# Reading an antibody interface with a Janibacter RNA methyltransferase

The starting design is an antibody Fv that sits across helices and neighboring loops of an RNA methyltransferase from Janibacter. Nothing here was measured in an experiment: structures and binding effects alike are computational predictions.

Target sequence, possibly a single domain: MAYDEVLARRIRQLLADQPGTTERAMFGGLGFMVEGHLAVAAGSRGALMVRADETDGAHPLLAPMQMRGRTMSGWYETAAGAEIADDVLAELVEMALRRVATLPPKG

Starting design: VH: QVQLVQSGAEVKKPGASVKVSCKASGYTFTTGYMNWMRQAPGQGLEWMGWIRLINSRTTYADKFQGRVTFTLDTSISTAYMELSRLRSDDTAVYYCARKGLTFKDKDRVKWGQGTLVTVSS VL: DVVMTQSPLSLPVTLGQPASISCRSSQSLPESEGNLMLHWYLQKPGQSPQLLIYLISERNWGVPDRFSGSGSGTDFTLKISRVEAEDVGVYYCMQRHDLGLTFGQGTKLEIK

A model of the two together, with the target as the first chain:
Amino acid sequence: MAYDEVLARRIRQLLADQPGTTERAMFGGLGFMVEGHLAVAAGSRGALMVRADETDGAHPLLAPMQMRGRTMSGWYETAAGAEIADDVLAELVEMALRRVATLPPKG
Amino acid sequence: QVQLVQSGAEVKKPGASVKVSCKASGYTFTTGYMNWMRQAPGQGLEWMGWIRLINSRTTYADKFQGRVTFTLDTSISTAYMELSRLRSDDTAVYYCARKGLTFKDKDRVKWGQGTLVTVSS
Amino acid sequence: DVVMTQSPLSLPVTLGQPASISCRSSQSLPESEGNLMLHWYLQKPGQSPQLLIYLISERNWGVPDRFSGSGSGTDFTLKISRVEAEDVGVYYCMQRHDLGLTFGQGTKLEIK
Repeated sequence: MAYDEVLARRIRQLLADQPGTTERAMFGGLGFMVEGHLAVAAGSRGALMVRADETDGAHPLLAPMQMRGRTMSGWYETAAGAEIADDVLAELVEMALRRVATLPPKG
Repeated sequence: QVQLVQSGAEVKKPGASVKVSCKASGYTFTTGYMNWMRQAPGQGLEWMGWIRLINSRTTYADKFQGRVTFTLDTSISTAYMELSRLRSDDTAVYYCARKGLTFKDKDRVKWGQGTLVTVSS
Repeated sequence: DVVMTQSPLSLPVTLGQPASISCRSSQSLPESEGNLMLHWYLQKPGQSPQLLIYLISERNWGVPDRFSGSGSGTDFTLKISRVEAEDVGVYYCMQRHDLGLTFGQGTKLEIK
């Protein structure tokens, strides 16, 4: 199973009019690219992956992403299987858009 | 409540410039994009470009590149569209419009009331 | 550039009868990028445009269920199951794409 299709649809609805948005299949998920940068991803078991600055990353539903015991700076995730309310999902996606807005556009 | 209120109608001579304002009220100004459209009398809607509210990054439609400038004053939640070197075929109603990053359907898309700009000799 | 072509451009309809408006995009985009970014607006006489349908088939708040949207690829349709007097106006399809937004020419719906 590649990703949580319900979560992906909800992200897509939020990003409906966001310019420069594309989707990219990832190992274990579906990534949402904004102006060429990965902003959020729907994970294979329902976890949301979020690119955020350190202040936003302190959000109660987020934990720093780990990869082989190392913290992935600038990346955070929700717990697998957690239910994410609509207003919370919108808040988390907005964090990612704020983070990506600080980067130069790719393409 | 949540509204986009535009500046009043303007009459201009060819060669002049016009600056239309669009003030947001009732919500956070920093998310999403402000779009600008226009509609000539009896014609359809034409997209002019957008400005990203958080960082003022702009995209202009090719037709308007070089004549249009979008700006923001976030301290008063206001976006501006300035069109220069006006021609008679720039006579139109100019609209601002914004989509919120929200599942609340009633707040999903807001349009300003429109600003009539008349360009005549 | 993406071109959106609507048909018909003028649509006289008898009250209570169905209406159908077609919108065709000059480019087919992957469903995840372009086809889901198709929206329908209604501009009633003397008013700003208002969103009816977003993402092909999702009704906006307060839009009656007699309005429905469908389509895929390059071909999209707005249907009104029973036209009412308040439905008069100009209908626009709009697609967001990498270069911006593109509106169709508009379809003027009138009561015969």

Numbering runs sequentially along each chain, not by an antibody scheme. Heavy-chain Leu101 and Phe103 lie against the target's helices around Leu14, while heavy-chain Arg52 and Arg57 pair with target Glu35. Both antibody chains meet the target loop from Ala16 to Pro19. Each round is compared with the best design so far.

## The helical face

Would swapping heavy-chain threonine 31 to isoleucine and light-chain glutamate 58 to aspartate weaken or strengthen the antibody's hold on the target?

Neither, by prediction, so the starting design stays. Heavy-chain Ile31 rests against target Glu94 as threonine does. Light-chain Asp58 trades a faint touch on target Gln13 for a salt bridge to Arg9, and light-chain Arg96 gains hydrogen bonds to target Thr21. These added contacts bring no evident benefit.

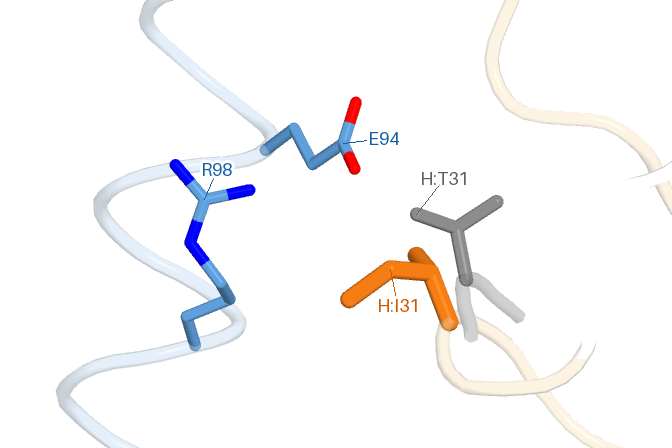
Heavy-chain threonine 31 (gray) to isoleucine (orange), with target Glu94 and Arg98 in blue. Dashes in these pictures mark polar contacts in a single prediction; the text goes by what most predictions agree on, which may be fewer bonds.

What happens to binding on swapping heavy-chain threonine 102 to glutamate?

It is predicted to go down, and the swap is dropped. Threonine only grazes target Leu14, and the variant cannot be placed reliably. One possibility is that nearby target Glu94 repels the added negative charge.

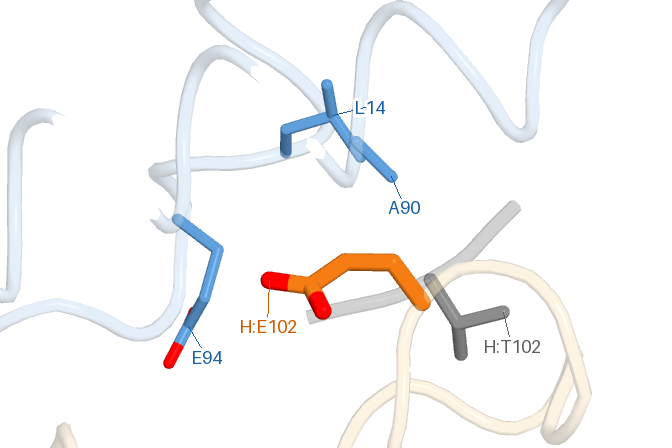
Heavy-chain threonine 102 to glutamate, with target Leu14, Ala90 and Glu94.

Does swapping heavy-chain phenylalanine 103 to isoleucine tend to improve or spoil binding?

It spoils predicted binding, so phenylalanine stays. The ring lies against target Arg10, Leu14, Asp86 and Leu89, whereas the variant's placement is uncertain. Isoleucine is also hydrophobic, so its shape, branching right beside the backbone, may be the difficulty.

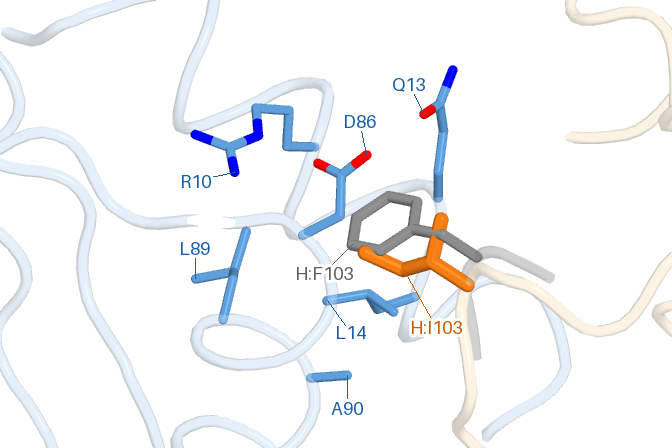
Heavy-chain phenylalanine 103 to isoleucine, with target Arg10, Leu14, Asp86 and Leu89.

In which direction does swapping heavy-chain threonine 31 to serine shift affinity?

In neither: computed affinity is about the same, and threonine remains. Serine keeps the contact with target Glu94 and adds a hydrogen bond to it. Threonine's extra methyl group appears to matter little.

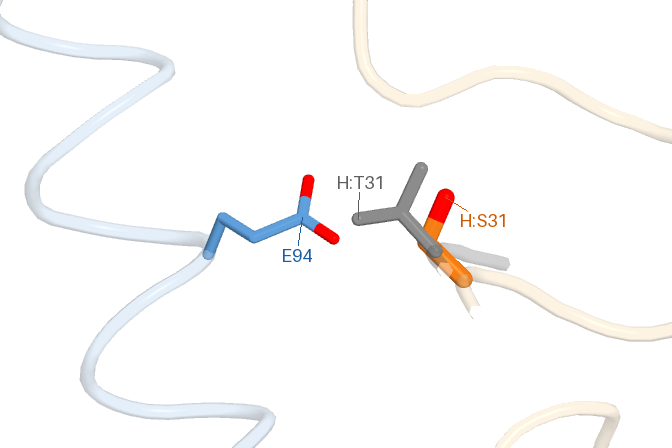
Heavy-chain threonine 31 to serine, beside target Glu94.

## Around the target's Ala16 to Pro19 loop

True or false: swapping heavy-chain lysine 99 to alanine loosens binding?

False. Predicted binding is far tighter, and this becomes the best design so far. Lysine lies against target Ala16 and Asp17, while alanine touches only Asp17. Target Gln18 now packs against heavy-chain Leu101 in place of heavy-chain Tyr33. Lysine makes no salt bridge to that aspartate, so removing it plausibly relieves crowding or the cost of burying an unpaired charge.

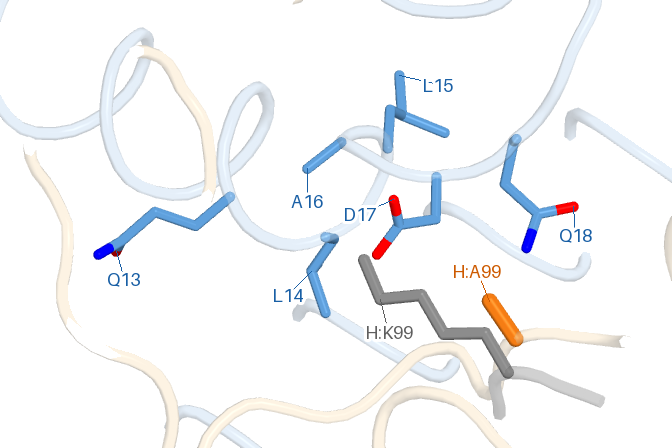
Heavy-chain lysine 99 to alanine, with target Gln13 through Gln18.

Does swapping heavy-chain tyrosine 33 to arginine and light-chain asparagine 35 to glutamine make the antibody stick better?

No, modelled binding is far worse, and both are discarded. The tyrosine rests on target Pro19 and hydrogen-bonds to Glu35, while the asparagine has no lasting target contact. Losing the ring against proline is a plausible cause, but the variant has no dependable pose and neither swap is tested alone.

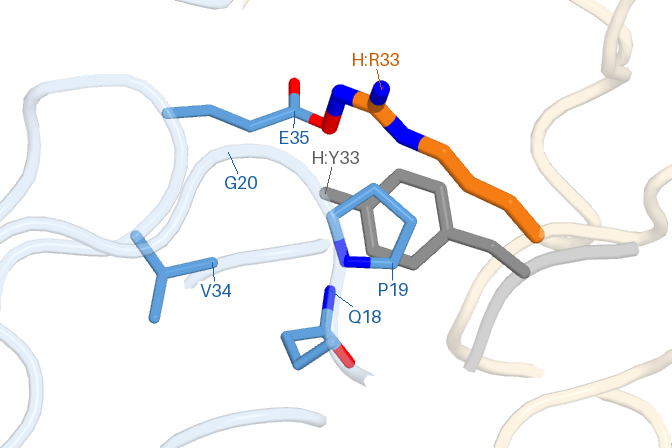
Heavy-chain tyrosine 33 to arginine, with target Gln18, Pro19 and Glu35.

Would swapping light-chain glutamate 33 to asparagine and light-chain leucine 55 to glutamine leave the antibody a poorer binder or a stronger one?

A poorer one, by prediction, so neither swap is kept. Light-chain position 33 loses its backbone hydrogen bond with target Glu23. The leucine covers target Arg12, Gln13 and Ala16, whereas the more polar glutamine only skims the latter two. Either loss could outweigh the contacts gained elsewhere.

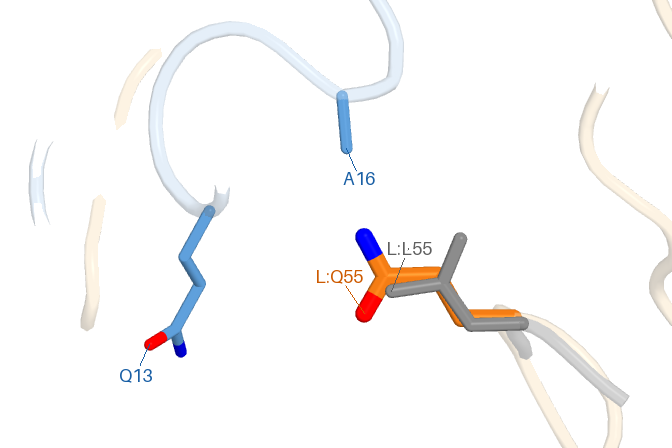
Light-chain leucine 55 to glutamine near target Gln13 and Ala16, with the old binder laid onto the new pose.

## The target's Glu35 and Ala101 patch and neighboring helices

What happens to binding on swapping heavy-chain arginine 52 to leucine?

It is predicted to fall sharply, and arginine stays. Arginine forms a salt bridge with target Glu35 and leans on Ala101. The variant yields no trustworthy pose, but leucine lacks both the charge and the reach that seem to suit this patch.

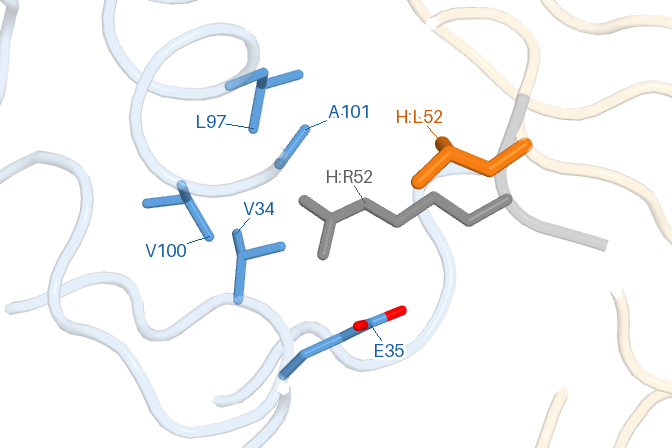
Heavy-chain arginine 52 to leucine, with target Glu35, Leu97 and Ala101.

Does swapping heavy-chain asparagine 55 to aspartate and light-chain leucine 55 to tyrosine tend to improve or spoil binding?

It spoils predicted binding badly, and the pair is rejected. Aspartate gives up asparagine's hydrogen bond to the backbone of target Ala101. The bulkier tyrosine hydrogen-bonds to the backbone of target Gln13 and still meets Ala16, but loses leucine's packing against Arg12 and Gln13. This round alone cannot separate the two effects.

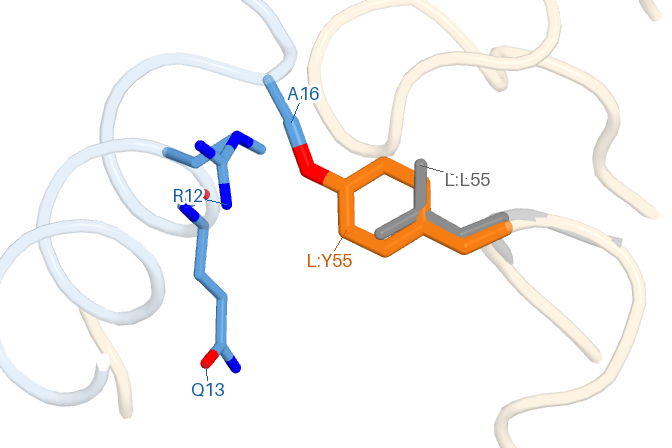
Light-chain leucine 55 to tyrosine near target Arg12, Gln13 and Ala16, with the old binder laid onto the new pose.

In which direction does swapping heavy-chain leucine 101 to tryptophan shift affinity?

Steeply downward in the prediction, so leucine remains. It nestles among target Leu14, Gln18, Glu94 and Leu97. Tryptophan's double ring is probably too large for that space, although there is no reliable structure of the variant to confirm this.

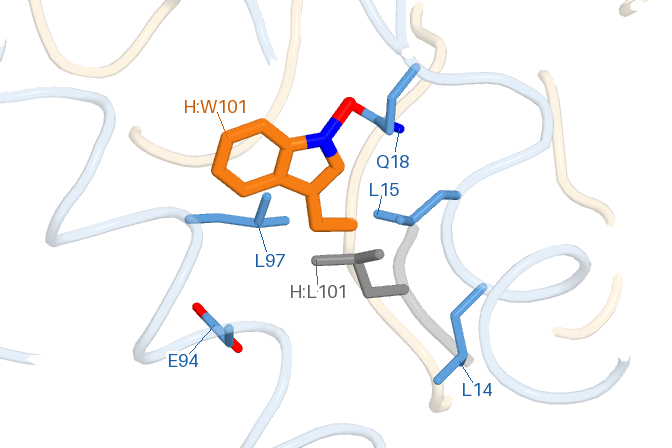
Heavy-chain leucine 101 to tryptophan, with target Leu14, Gln18, Glu94 and Leu97.

True or false: swapping heavy-chain asparagine 55 to aspartate on its own loosens binding?

False. Computed binding is tighter, giving a new best design so far. Aspartate only brushes target Ala101, but heavy-chain Arg52 takes over the hydrogen bond to that backbone, and heavy-chain Thr30 gains one to target Glu94. These changes may outweigh the losses, which include the bond from heavy-chain Tyr33 to target Glu35. The result also points to light-chain Tyr55 as the liability in the earlier pair.

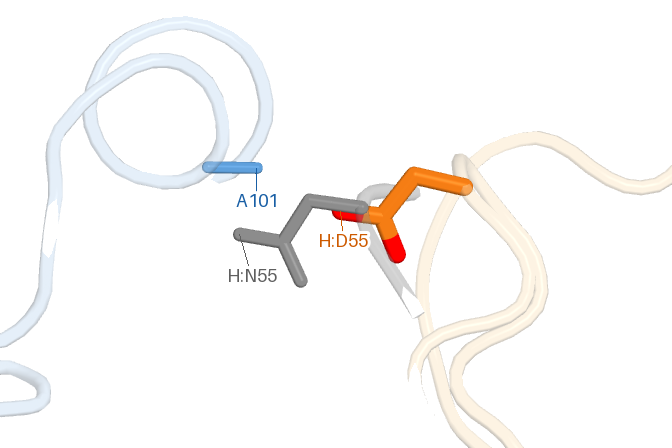
Heavy-chain asparagine 55 to aspartate, beside target Ala101.

## The target's Leu14 patch and the surrounding polar contacts

Does swapping heavy-chain phenylalanine 103 to asparagine and light-chain asparagine 35 to aspartate make the antibody stick better?

No, predicted binding is much weaker, and neither carries forward. Light-chain Asn35 has no stable target contact to lose, and the variant's pose is unresolved. A small polar side chain may poorly replace the ring against target Leu14 and Leu89, though the new light-chain charge could also contribute.

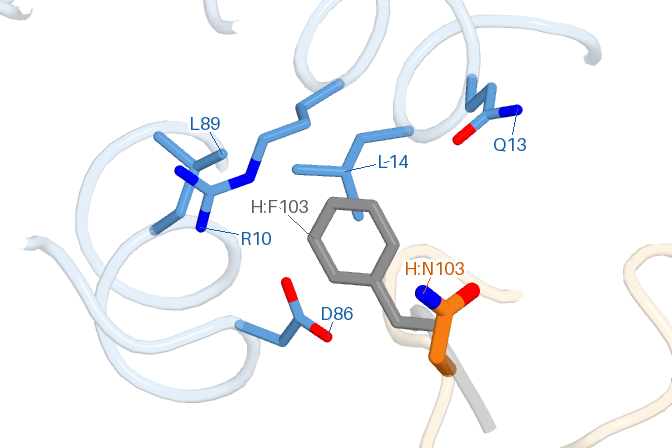
Heavy-chain phenylalanine 103 to asparagine, with target Arg10, Leu14, Asp86 and Leu89.

Would swapping heavy-chain phenylalanine 103 to glycine and heavy-chain arginine 108 to proline hinder or help binding to the target?

It is predicted to hinder binding greatly, and both swaps are dropped. Glycine has no side chain to cover the target's Leu14 patch, and proline cannot reproduce arginine's hydrogen bond to the backbone of target Gln13. Both could also reshape the antibody loop. No clear pose emerges, and either swap may be responsible.

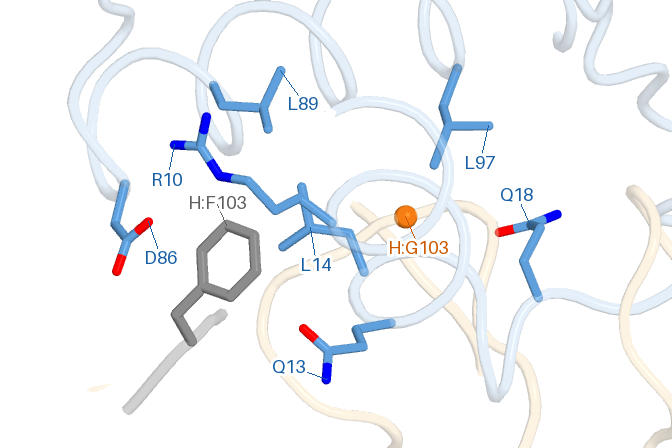
Heavy-chain phenylalanine 103 to glycine near target Arg10, Leu14 and Leu89, with the variant laid onto the earlier design's pose.

What happens to binding on swapping heavy-chain threonine 31 to arginine and light-chain serine 32 to threonine?

It is expected to drop greatly, so the pair is set aside. Heavy-chain Thr31 here hydrogen-bonds to target Glu94 and also meets Leu97 and Arg98. Arginine forms a salt bridge with that glutamate but loses the other contacts, and the hydrogen bonds gained by heavy-chain Thr30 and Arg52 disappear. Light-chain position 32 goes from no steady contact to grazing target Thr22 and Glu23. The long arginine may unsettle its neighbors, though its effect is not isolated.

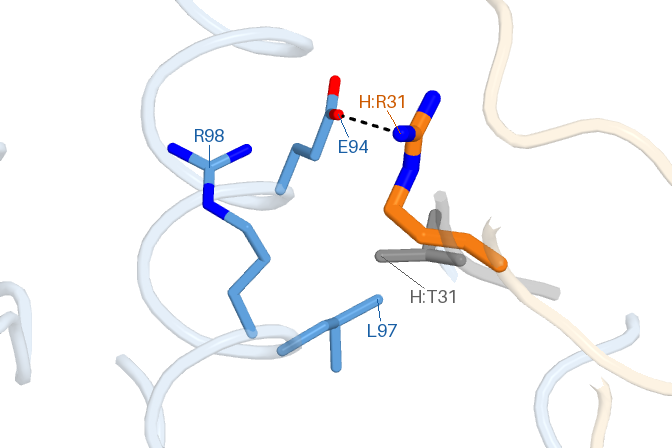
Heavy-chain threonine 31 to arginine, with target Glu94, Leu97 and Arg98.

Does swapping heavy-chain phenylalanine 103 to tyrosine tend to improve or spoil binding?

It severely spoils modelled binding and is not kept. Tyrosine adds only a hydroxyl to the ring lying among target Arg10, Leu14, Asp86 and Leu89, yet the variant cannot be positioned with confidence. The site may lack room or a well-placed partner for that group.

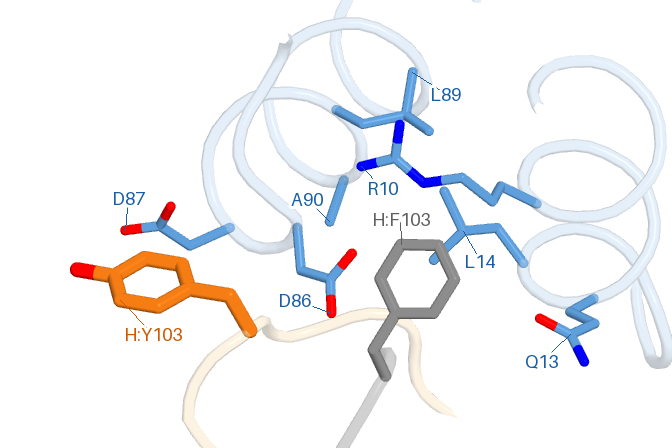
Heavy-chain phenylalanine 103 to tyrosine near target Leu14, Asp86 and Leu89, with the variant laid onto the earlier design's pose.

In which direction does swapping heavy-chain arginine 57 to asparagine shift affinity?

Downward, as computed, so arginine stays. Its salt bridge to target Glu35 is lost, and the shorter, neutral asparagine finds no lasting contact. Heavy-chain Arg52 also loses its bond to the backbone of target Ala101. Heavy-chain Tyr33 regains a hydrogen bond to target Glu35, apparently too little to compensate.

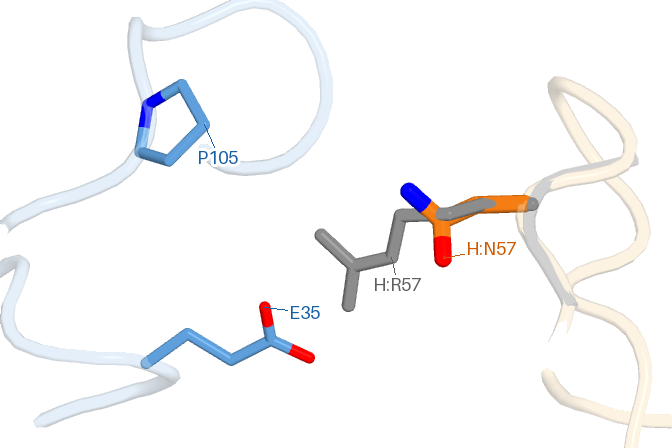
Heavy-chain arginine 57 to asparagine, with target Glu35 and Pro105.

True or false: swapping heavy-chain phenylalanine 103 to leucine and light-chain aspartate 98 to glycine loosens binding?

False. Predicted binding is tighter, and both swaps are kept. Leucine retains the contacts with target Arg10, Leu14 and Asp86, and trades Leu89 for Gln13. Like aspartate, glycine hydrogen-bonds to the backbone of target Gly20, doing so through its own backbone. Heavy-chain Tyr33 re-engages target Gln18, while light-chain Arg96 loses its bond there. Leucine branches farther from the backbone than isoleucine and may fit more easily, but neither swap can be credited alone.

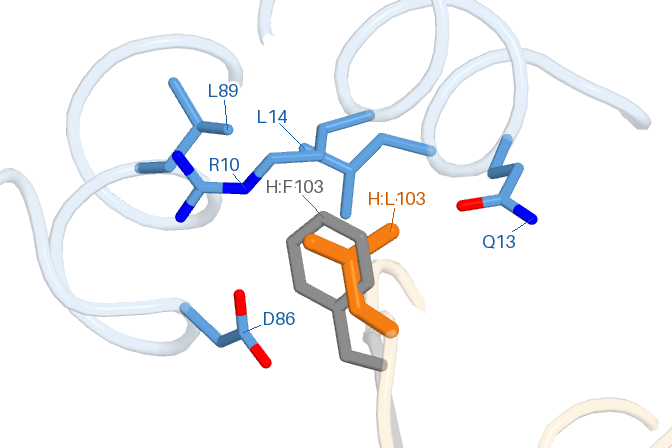
Heavy-chain phenylalanine 103 to leucine, with target Arg10, Gln13, Leu14, Asp86 and Leu89.

## The whole interface

The best design overall carries heavy-chain asparagine 55 to aspartate, lysine 99 to alanine and phenylalanine 103 to leucine, plus light-chain aspartate 98 to glycine. It is predicted to bind far better than the start, and its interface is modelled with confidence.

Final design: VH: QVQLVQSGAEVKKPGASVKVSCKASGYTFTTGYMNWMRQAPGQGLEWMGWIRLIDSRTTYADKFQGRVTFTLDTSISTAYMELSRLRSDDTAVYYCARAGLTLKDKDRVKWGQGTLVTVSS VL: DVVMTQSPLSLPVTLGQPASISCRSSQSLPESEGNLMLHWYLQKPGQSPQLLIYLISERNWGVPDRFSGSGSGTDFTLKISRVEAEDVGVYYCMQRHGLGLTFGQGTKLEIK

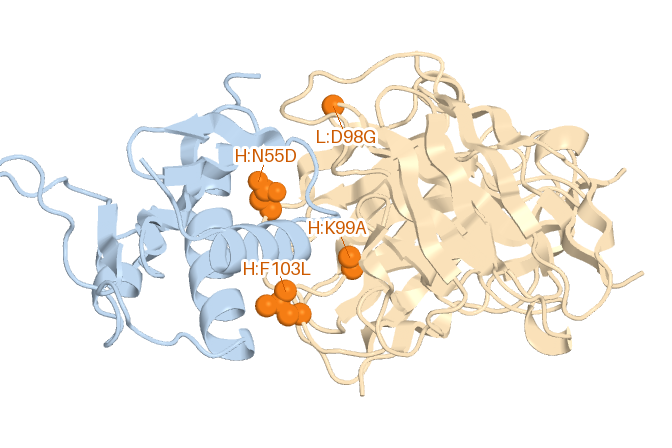
The whole final complex, with the target pale blue, the binder pale orange and the side chains that differ from the start as orange spheres.

Against the target's Leu14 patch, the predictions favor hydrophobic side chains of particular shapes: leucine at heavy-chain 101, and phenylalanine or leucine at heavy-chain 103, the latter tested only alongside light-chain Gly98. Beside target Asp17, they strongly prefer a small, neutral alanine to lysine at heavy-chain 99.

Around target Glu35 and Ala101, they favor arginines at heavy-chain 52 and 57, with aspartate at heavy-chain 55. Paired swaps also support keeping heavy-chain Tyr33 against target Pro19, light-chain Leu55 against target Arg12, Gln13 and Ala16, and a compact residue at heavy-chain 31.

The predictions argue against tryptophan at heavy-chain 101, glutamate at heavy-chain 102, tyrosine at light-chain 55, and isoleucine or tyrosine at heavy-chain 103, where asparagine and glycine are also suspect. They give little reason to add a hydrogen bond or salt bridge at the expense of a close fit.